# Edits to a minibinder for a YgjP-like protein

The target is a YgjP-like metallopeptidase domain-containing protein from Thauera phenylacetica.

Target sequence: MRVVPARAARWRGAADGGEELLLPAGVDPQRVLVRALRARALAWYRGRVEEYCHRLGVAVPPVSLSSAATRWGSCSTRSGIRLHWRLIHLEPALIDYVVAHEVAHLAEMNHSPRFWGVVERLYPDWRAARAALRCAAATLPVIATAASDRGRFAGED

Starting binder sequence: SEEELREVIDEFVEMMISLLRHLLRHMRDPRIRREVRRIYEAFERYRDMRSEEAYREKRRLIMKYLPRIASILGQLLREKGEVRIRFPRRRR

A model of the two together, with the target as the first chain:
Amino acid sequence: MRVVPARAARWRGAADGGEELLLPAGVDPQRVLVRALRARALAWYRGRVEEYCHRLGVAVPPVSLSSAATRWGSCSTRSGIRLHWRLIHLEPALIDYVVAHEVAHLAEMNHSPRFWGVVERLYPDWRAARAALRCAAATLPVIATAASDRGRFAGED
Amino acid sequence: SEEELREVIDEFVEMMISLLRHLLRHMRDPRIRREVRRIYEAFERYRDMRSEEAYREKRRLIMKYLPRIASILGQLLREKGEVRIRFPRRRR
């Protein structure tokens, strides 16, 4: 029995040093473009996580992206740190706050006074950043793929 | 590291511009061509700007127009069966 590969977009080098994108029939172009944006965002987020882990003195965990409708980030002992790919659209200071918040969970899992002490060491102006982030979350435009769509900014319902 | 973020944003802008040029060359419907040109000109306005305000606008344009650009590209893909798009080497 033969397994037939799924049709997929392909990236390849071009003769002049640029790149070429091949889109076969049936591919969703938005999904392809979003994937490219996500890859670049992930590389940058890893660098920020490494910086805050160094400041805290902890090992760098796995870092991955999230599309969760209600969270900018999360941290678990099993999966490491997850960051929303749309964070890249925020001002850098707010991105750094989210990263510092999740890195602090590597030391303190609960939102205890000890946790907030860690956050304050990593990011002293955290209260202002938290307030600004709440405002920014309310104003993010909806970017839908055909599949994901309805949960992200209907987080209240 | 702020400079690295700006490089990422500029790469996204260049990707959008390349897609829009491709659409201008291959879409035949005059109404769609006019829309694509309008979007292209919006990206071109900020393409070489490096102020903080310019990067806010670059981010906004990407978020605003990515779904529509993808939708028009999907129309072209359905018409042609497959699509091949060139992205030139990034400018220094």

All structures and effects on binding described here are computer predictions, not laboratory measurements.

## Variant 1: F12W+P88V

F12, in the binder's first helix, rests against target L37 and R40, while P88, in its tail, grazes target G18. With both replaced, predicted affinity is essentially unchanged, and the starting design remains the template. W12 keeps L37 and trades R40 for target I88; V88 makes no lasting contact. The larger ring seems to fit without adding anything.

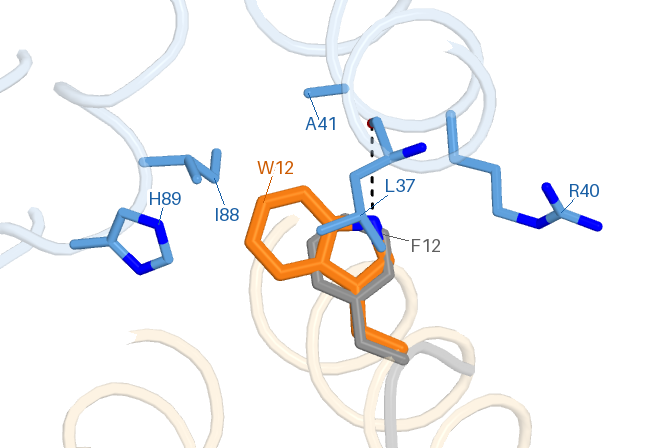
F12W beside target L37, R40 and I88, with the old side chain gray, the new one orange and target residues blue. Only one of the repeated predictions is pictured each time, with dashes for its possible hydrogen bonds; some don't hold up in repeat predictions, and the text doesn't count them.

## Variant 2: E11N+R89I

Binder E11 forms a salt bridge from the first helix to target R40, and the tail residue R89 lies on target G17. The edits are expected neither to help nor to hurt, and are dropped. N11 lets go of the target, while I89 still covers G17. Neither original charge appears essential.

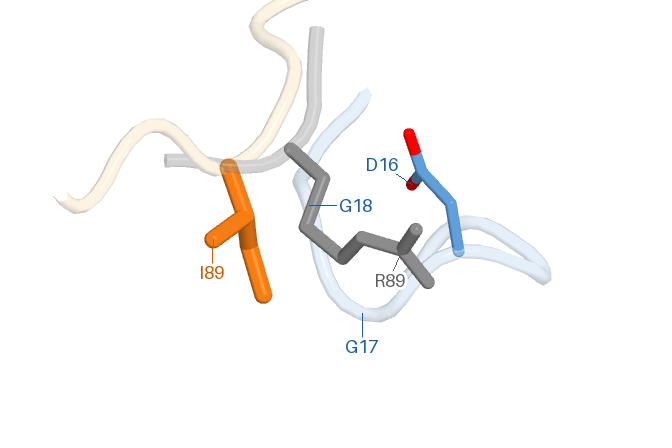
R89I near target D16, G17 and G18.

## Variant 3: V8L+M63F

V8, in the binder's first helix, only brushes target R40; M63, in the third, meets target H89. Predicted affinity increases, and this variant becomes the template. L8 packs against target R40, W44 and I88, and F63 against target W85, I88 and H89. Both probably bury more of the same largely nonpolar helical surface, though their contributions cannot be separated.

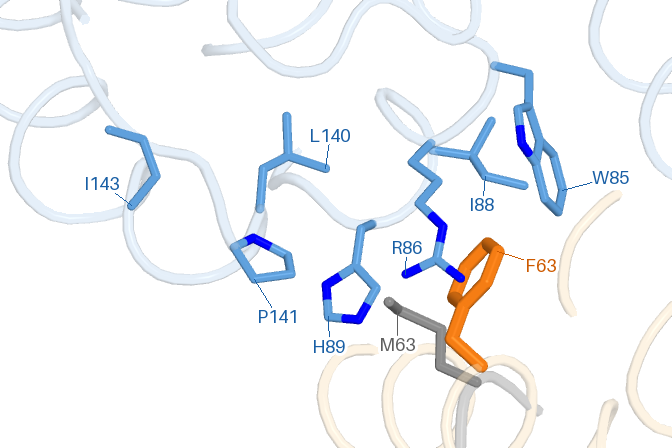
M63F near target W85, I88 and H89.

## Variant 4: L19A+R56H+L73A

Binder L19, in the first helix, touches target L33. In the third helix, R56 pairs with target E91, and L73 sits against target L23 and P29. Predicted affinity decreases sharply, so the template stands. A19 loses steady contact, H56 hardly reaches E91, and A73 only skims P29. Lost hydrophobic packing and a lost salt bridge are both plausible causes.

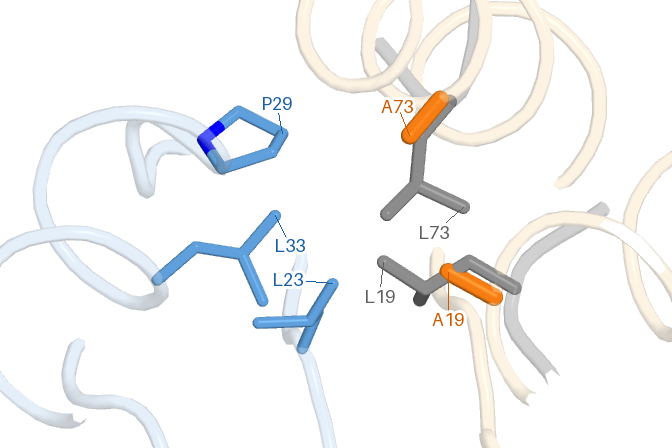
L73A and L19A with target L23, P29 and L33.

## Variant 5: F12Y+V83L

Binder F12 contacts target L37 and R40, and V83, in the binder's strand, makes a backbone hydrogen bond to target L23. Predicted affinity holds level, and neither edit is kept. Y12 adds a hydrogen bond to the L37 backbone, and L83 adds side-chain packing on L23, which binder L73 ceases to touch. The new hydrogen bond may merely replace one to water, and the packing may be an even trade.

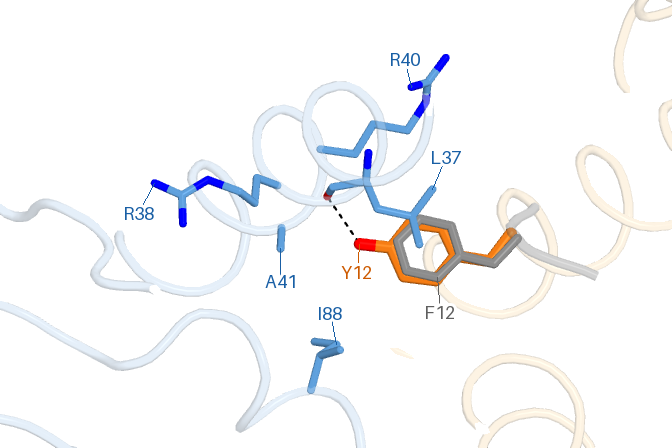
F12Y beside target L37, R40 and A41.

## Variant 6: M15L+L77D+E82M

M15, in the binder's first helix, lies against target L37; L77, in the third, against target L23; and E82, in the strand, against target L22. Together the edits are expected to hurt badly, and are discarded. The model no longer places the binder reliably, so new contacts cannot be read. A carboxylate beside nonpolar L23 would be costly to strip of water, making L77D a suspect, but the other edits may share the blame.

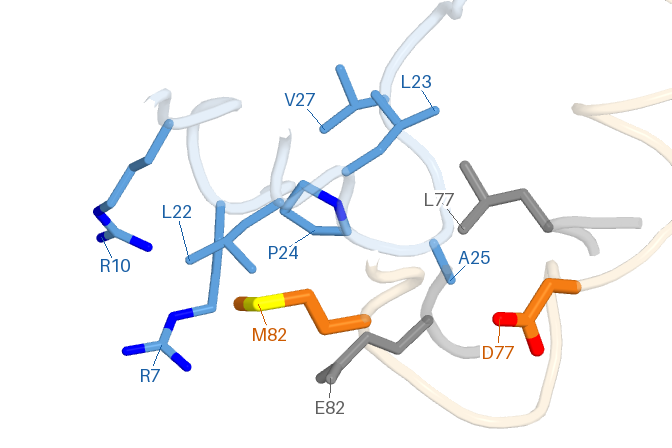
E82M and L77D near target L22, L23 and P24.

## Variant 7: E11Q+R86H

In the template, binder E11 makes only glancing contact with target R40. R86, in the binder's strand, packs on target A14 and forms a salt bridge with target D16. Predicted affinity barely moves, and the template is retained. Q11 stays at the margin, while H86 hydrogen-bonds to D16, apparently an adequate substitute for the charge pair.

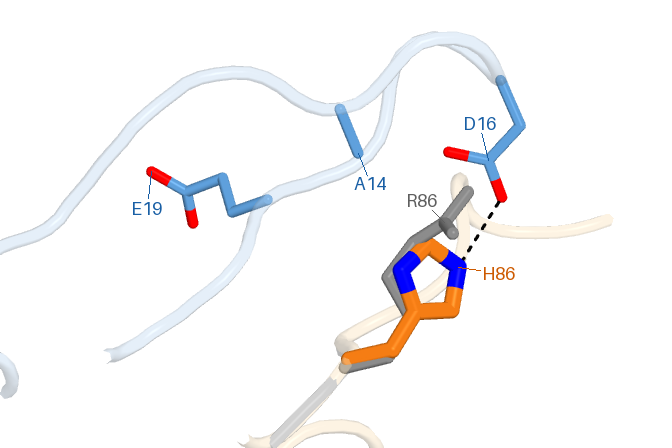
R86H beside target A14, D16 and E19.

## Variant 8: L8N+A70Y

Binder L8 nestles among target R40, W44 and I88, and A70, in the third helix, lies against target Q30. A large decrease in predicted affinity follows, and the edits are set aside. No dependable binding arrangement emerges. Asparagine may suit the nonpolar site poorly, and tyrosine may crowd a space that fits a methyl group; either could be enough.

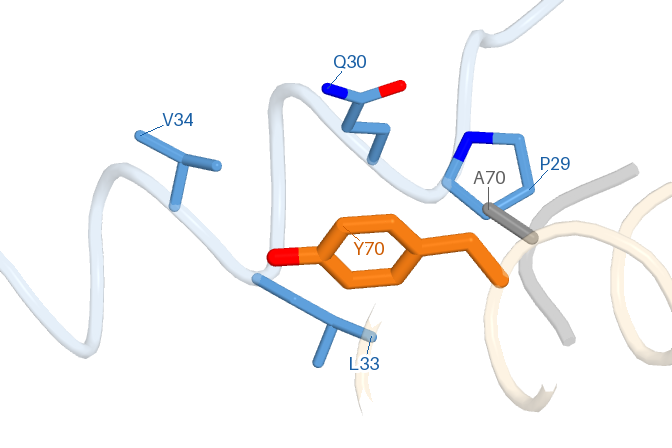
A70Y near target P29, Q30 and L33.

## Variant 9: L5F+D48E+V83L

L5, early in the binder's first helix, contacts target W44, I88 and P92. The binder's loop residue D48 has no stable partner on the target, and V83 pairs with the backbone of target L23. This combination is expected to help, and all three edits enter the template.

F5 keeps the leucine's partners and extends to target I95. E48 stays clear of the interface, and L83 again takes over from binder L73 against L23. Since V83L brought no predicted gain in variant 5, fuller coverage of the hydrophobic patch by F5 is the likeliest explanation, although that edit is never tested alone.

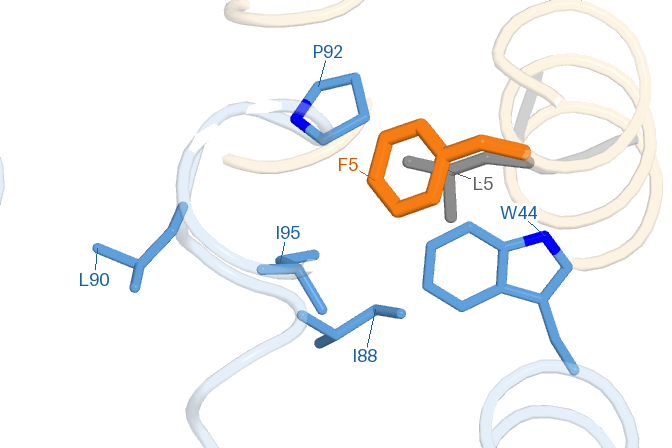
L5F among target W44, I88, P92 and I95.

## Variant 10: F12Y+L77Q

Binder F12 still meets target L37 and R40, while L77 now covers target L23 and P24. Predicted affinity stays about the same, as does the template. Y12 again bonds to the L37 backbone. Q77 hydrogen-bonds to the backbone at target P24 and V27 and touches target A25, but binder G81 loses its backbone bond to A25. A neutral polar group seems acceptable here when it finds partners, with gains offsetting losses.

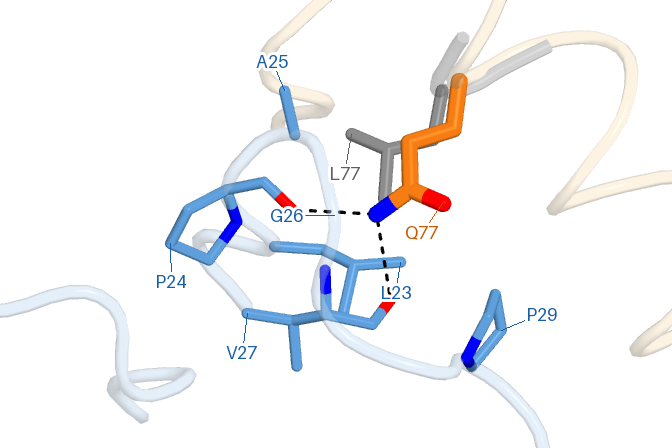
L77Q beside target P24, A25 and V27.

## Variant 11: F12Y+L77Q+R89K

The same pair is joined by an edit at binder R89, which rests on target G17. Predicted affinity neither rises nor falls appreciably, and nothing is carried forward. Y12 and Q77 repeat their contacts, and K89 stays on G17. As isoleucine also does so, this contact probably demands little of the side chain.

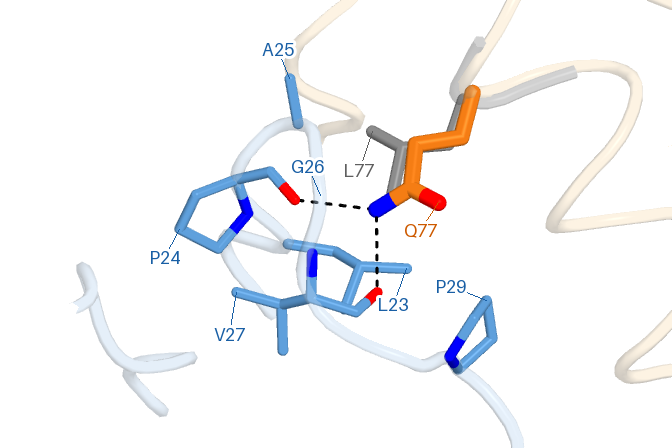
L77Q with target L23, P24, A25 and V27.

## Variant 12: F12D+R86Y+P88H

Binder F12 packs against target L37 and R40, binder R86 pairs with target D16 and touches E20, and P88 skims target G18. Predicted affinity decreases steeply, and the template is kept.

D12 still touches L37 and gains a salt bridge to R40 and a hydrogen bond to target H89, while binder F63 loses target I88. Y86 hydrogen-bonds to D16 and lies on target A14 and G18; H88 remains peripheral. Positions 86 and 88 have tolerated other edits, so suspicion falls on F12D: new polar bonds may not repay losing an aromatic ring and placing a charge against leucine.

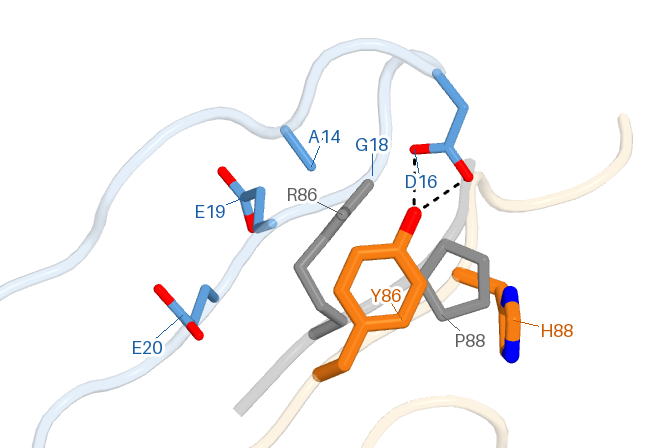
R86Y and P88H near target A14, D16 and G18.

## Variant 13: F12Y+G74Q

Binder F12 lies on target L37 and R40, and G74, in the third helix, scarcely reaches target P29. The expected effect on binding is negligible, so the edits are not adopted. Y12 makes its usual backbone hydrogen bond, and Q74 packs on P29. There seems to be room for a side chain at 74, but little reward for glutamine.

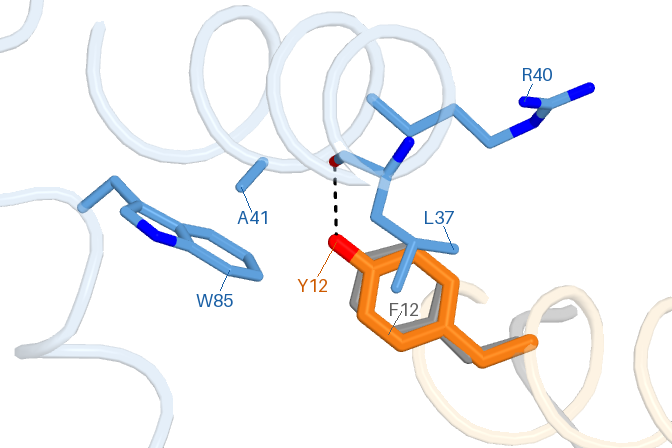
F12Y near target L37, R40 and W85.

## Variant 14: E11F+L77F

Binder E11 forms a salt bridge with target R40, and L77 contacts target L23 and P24. These edits are expected to hurt substantially, and the template stays. F11 packs on R40, and F77 keeps the leucine's partners while adding target A25. The contacts do not explain the drop, particularly as variant 2 gave up the same salt bridge at no predicted cost. One or both rings may be awkward to accommodate.

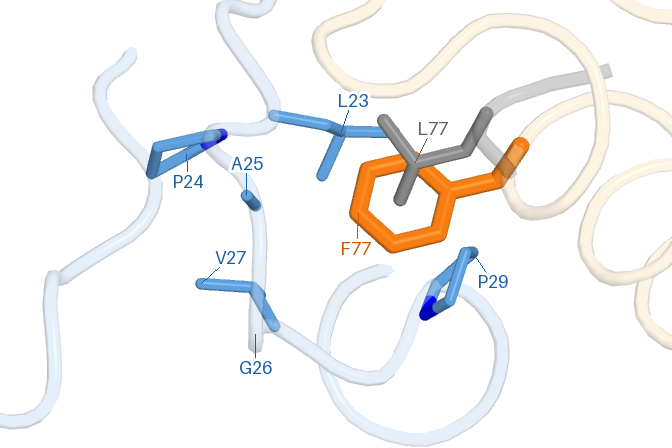
L77F beside target L23, P24 and A25.

## Variant 15: R84I+R86M+R89H

In the binder's strand, R84 touches target L22 and sits near the like charge of target R12, while R86 pairs with target D16 and touches E20. Binder R89 lies on target G17. Predicted affinity shows no real change, and the edits are left out. I84 packs on E20 and L22, M86 on E20, and H89 on G17. Removing a repulsion may offset losing a salt bridge, or both may matter little on a strand held by its backbone.

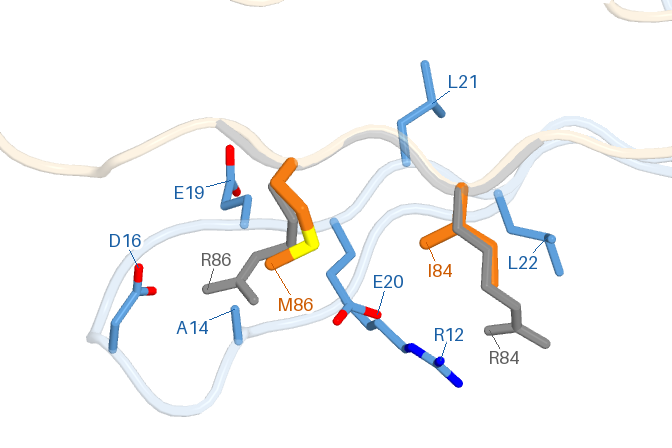
R84I and R86M near target R12, D16, E20 and L22.

## What the target wants from a binder

The best design is variant 9, which carries L5F+V8L+D48E+M63F+V83L. Its interface is modelled with confidence, and its predicted affinity is far above that of the starting design.

Final binder sequence: SEEEFRELIDEFVEMMISLLRHLLRHMRDPRIRREVRRIYEAFERYREMRSEEAYREKRRLIFKYLPRIASILGQLLREKGELRIRFPRRRR

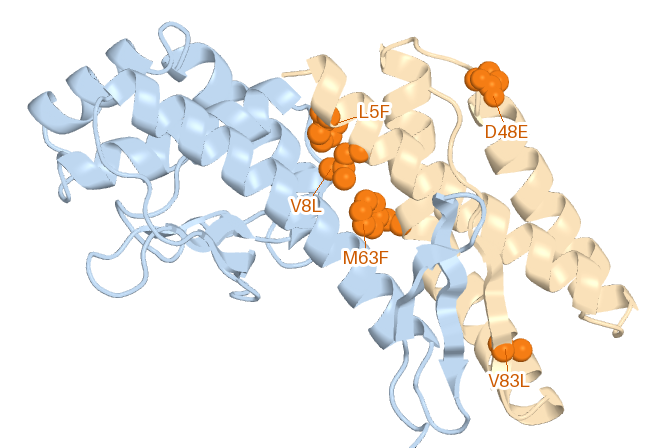
The final complex, with the target pale blue, the binder pale orange and side chains that differ from the start as orange spheres.

The predictions favor generous hydrophobic coverage around target I88: binder F5 toward W44, P92 and I95, L8 toward R40 and W44, and F63 toward W85 and H89. Binder position 12 suits an aromatic ring against target L37, whether phenylalanine, tyrosine or tryptophan. The predictions also favor keeping binder M15, L19, A70 and L73 along target P29 to L37, and R56 opposite target E91, though each was changed only alongside other edits.

The binder's strand pairs with the target backbone through positions 83, 85 and 87, with F87 packed against target W11 and L21. Side chains at binder positions 84, 86 and 89 appear freer to vary, and 77 accepts leucine or glutamine.

The changes to avoid, all inferred from combined edits, are shrinking the contacting leucines, putting aspartate or asparagine against nonpolar surface, and adding aromatic bulk at binder positions 11, 70 or 77. Extra hydrogen bonds bring no clear predicted gain here; both improvements come with larger nonpolar side chains around target I88.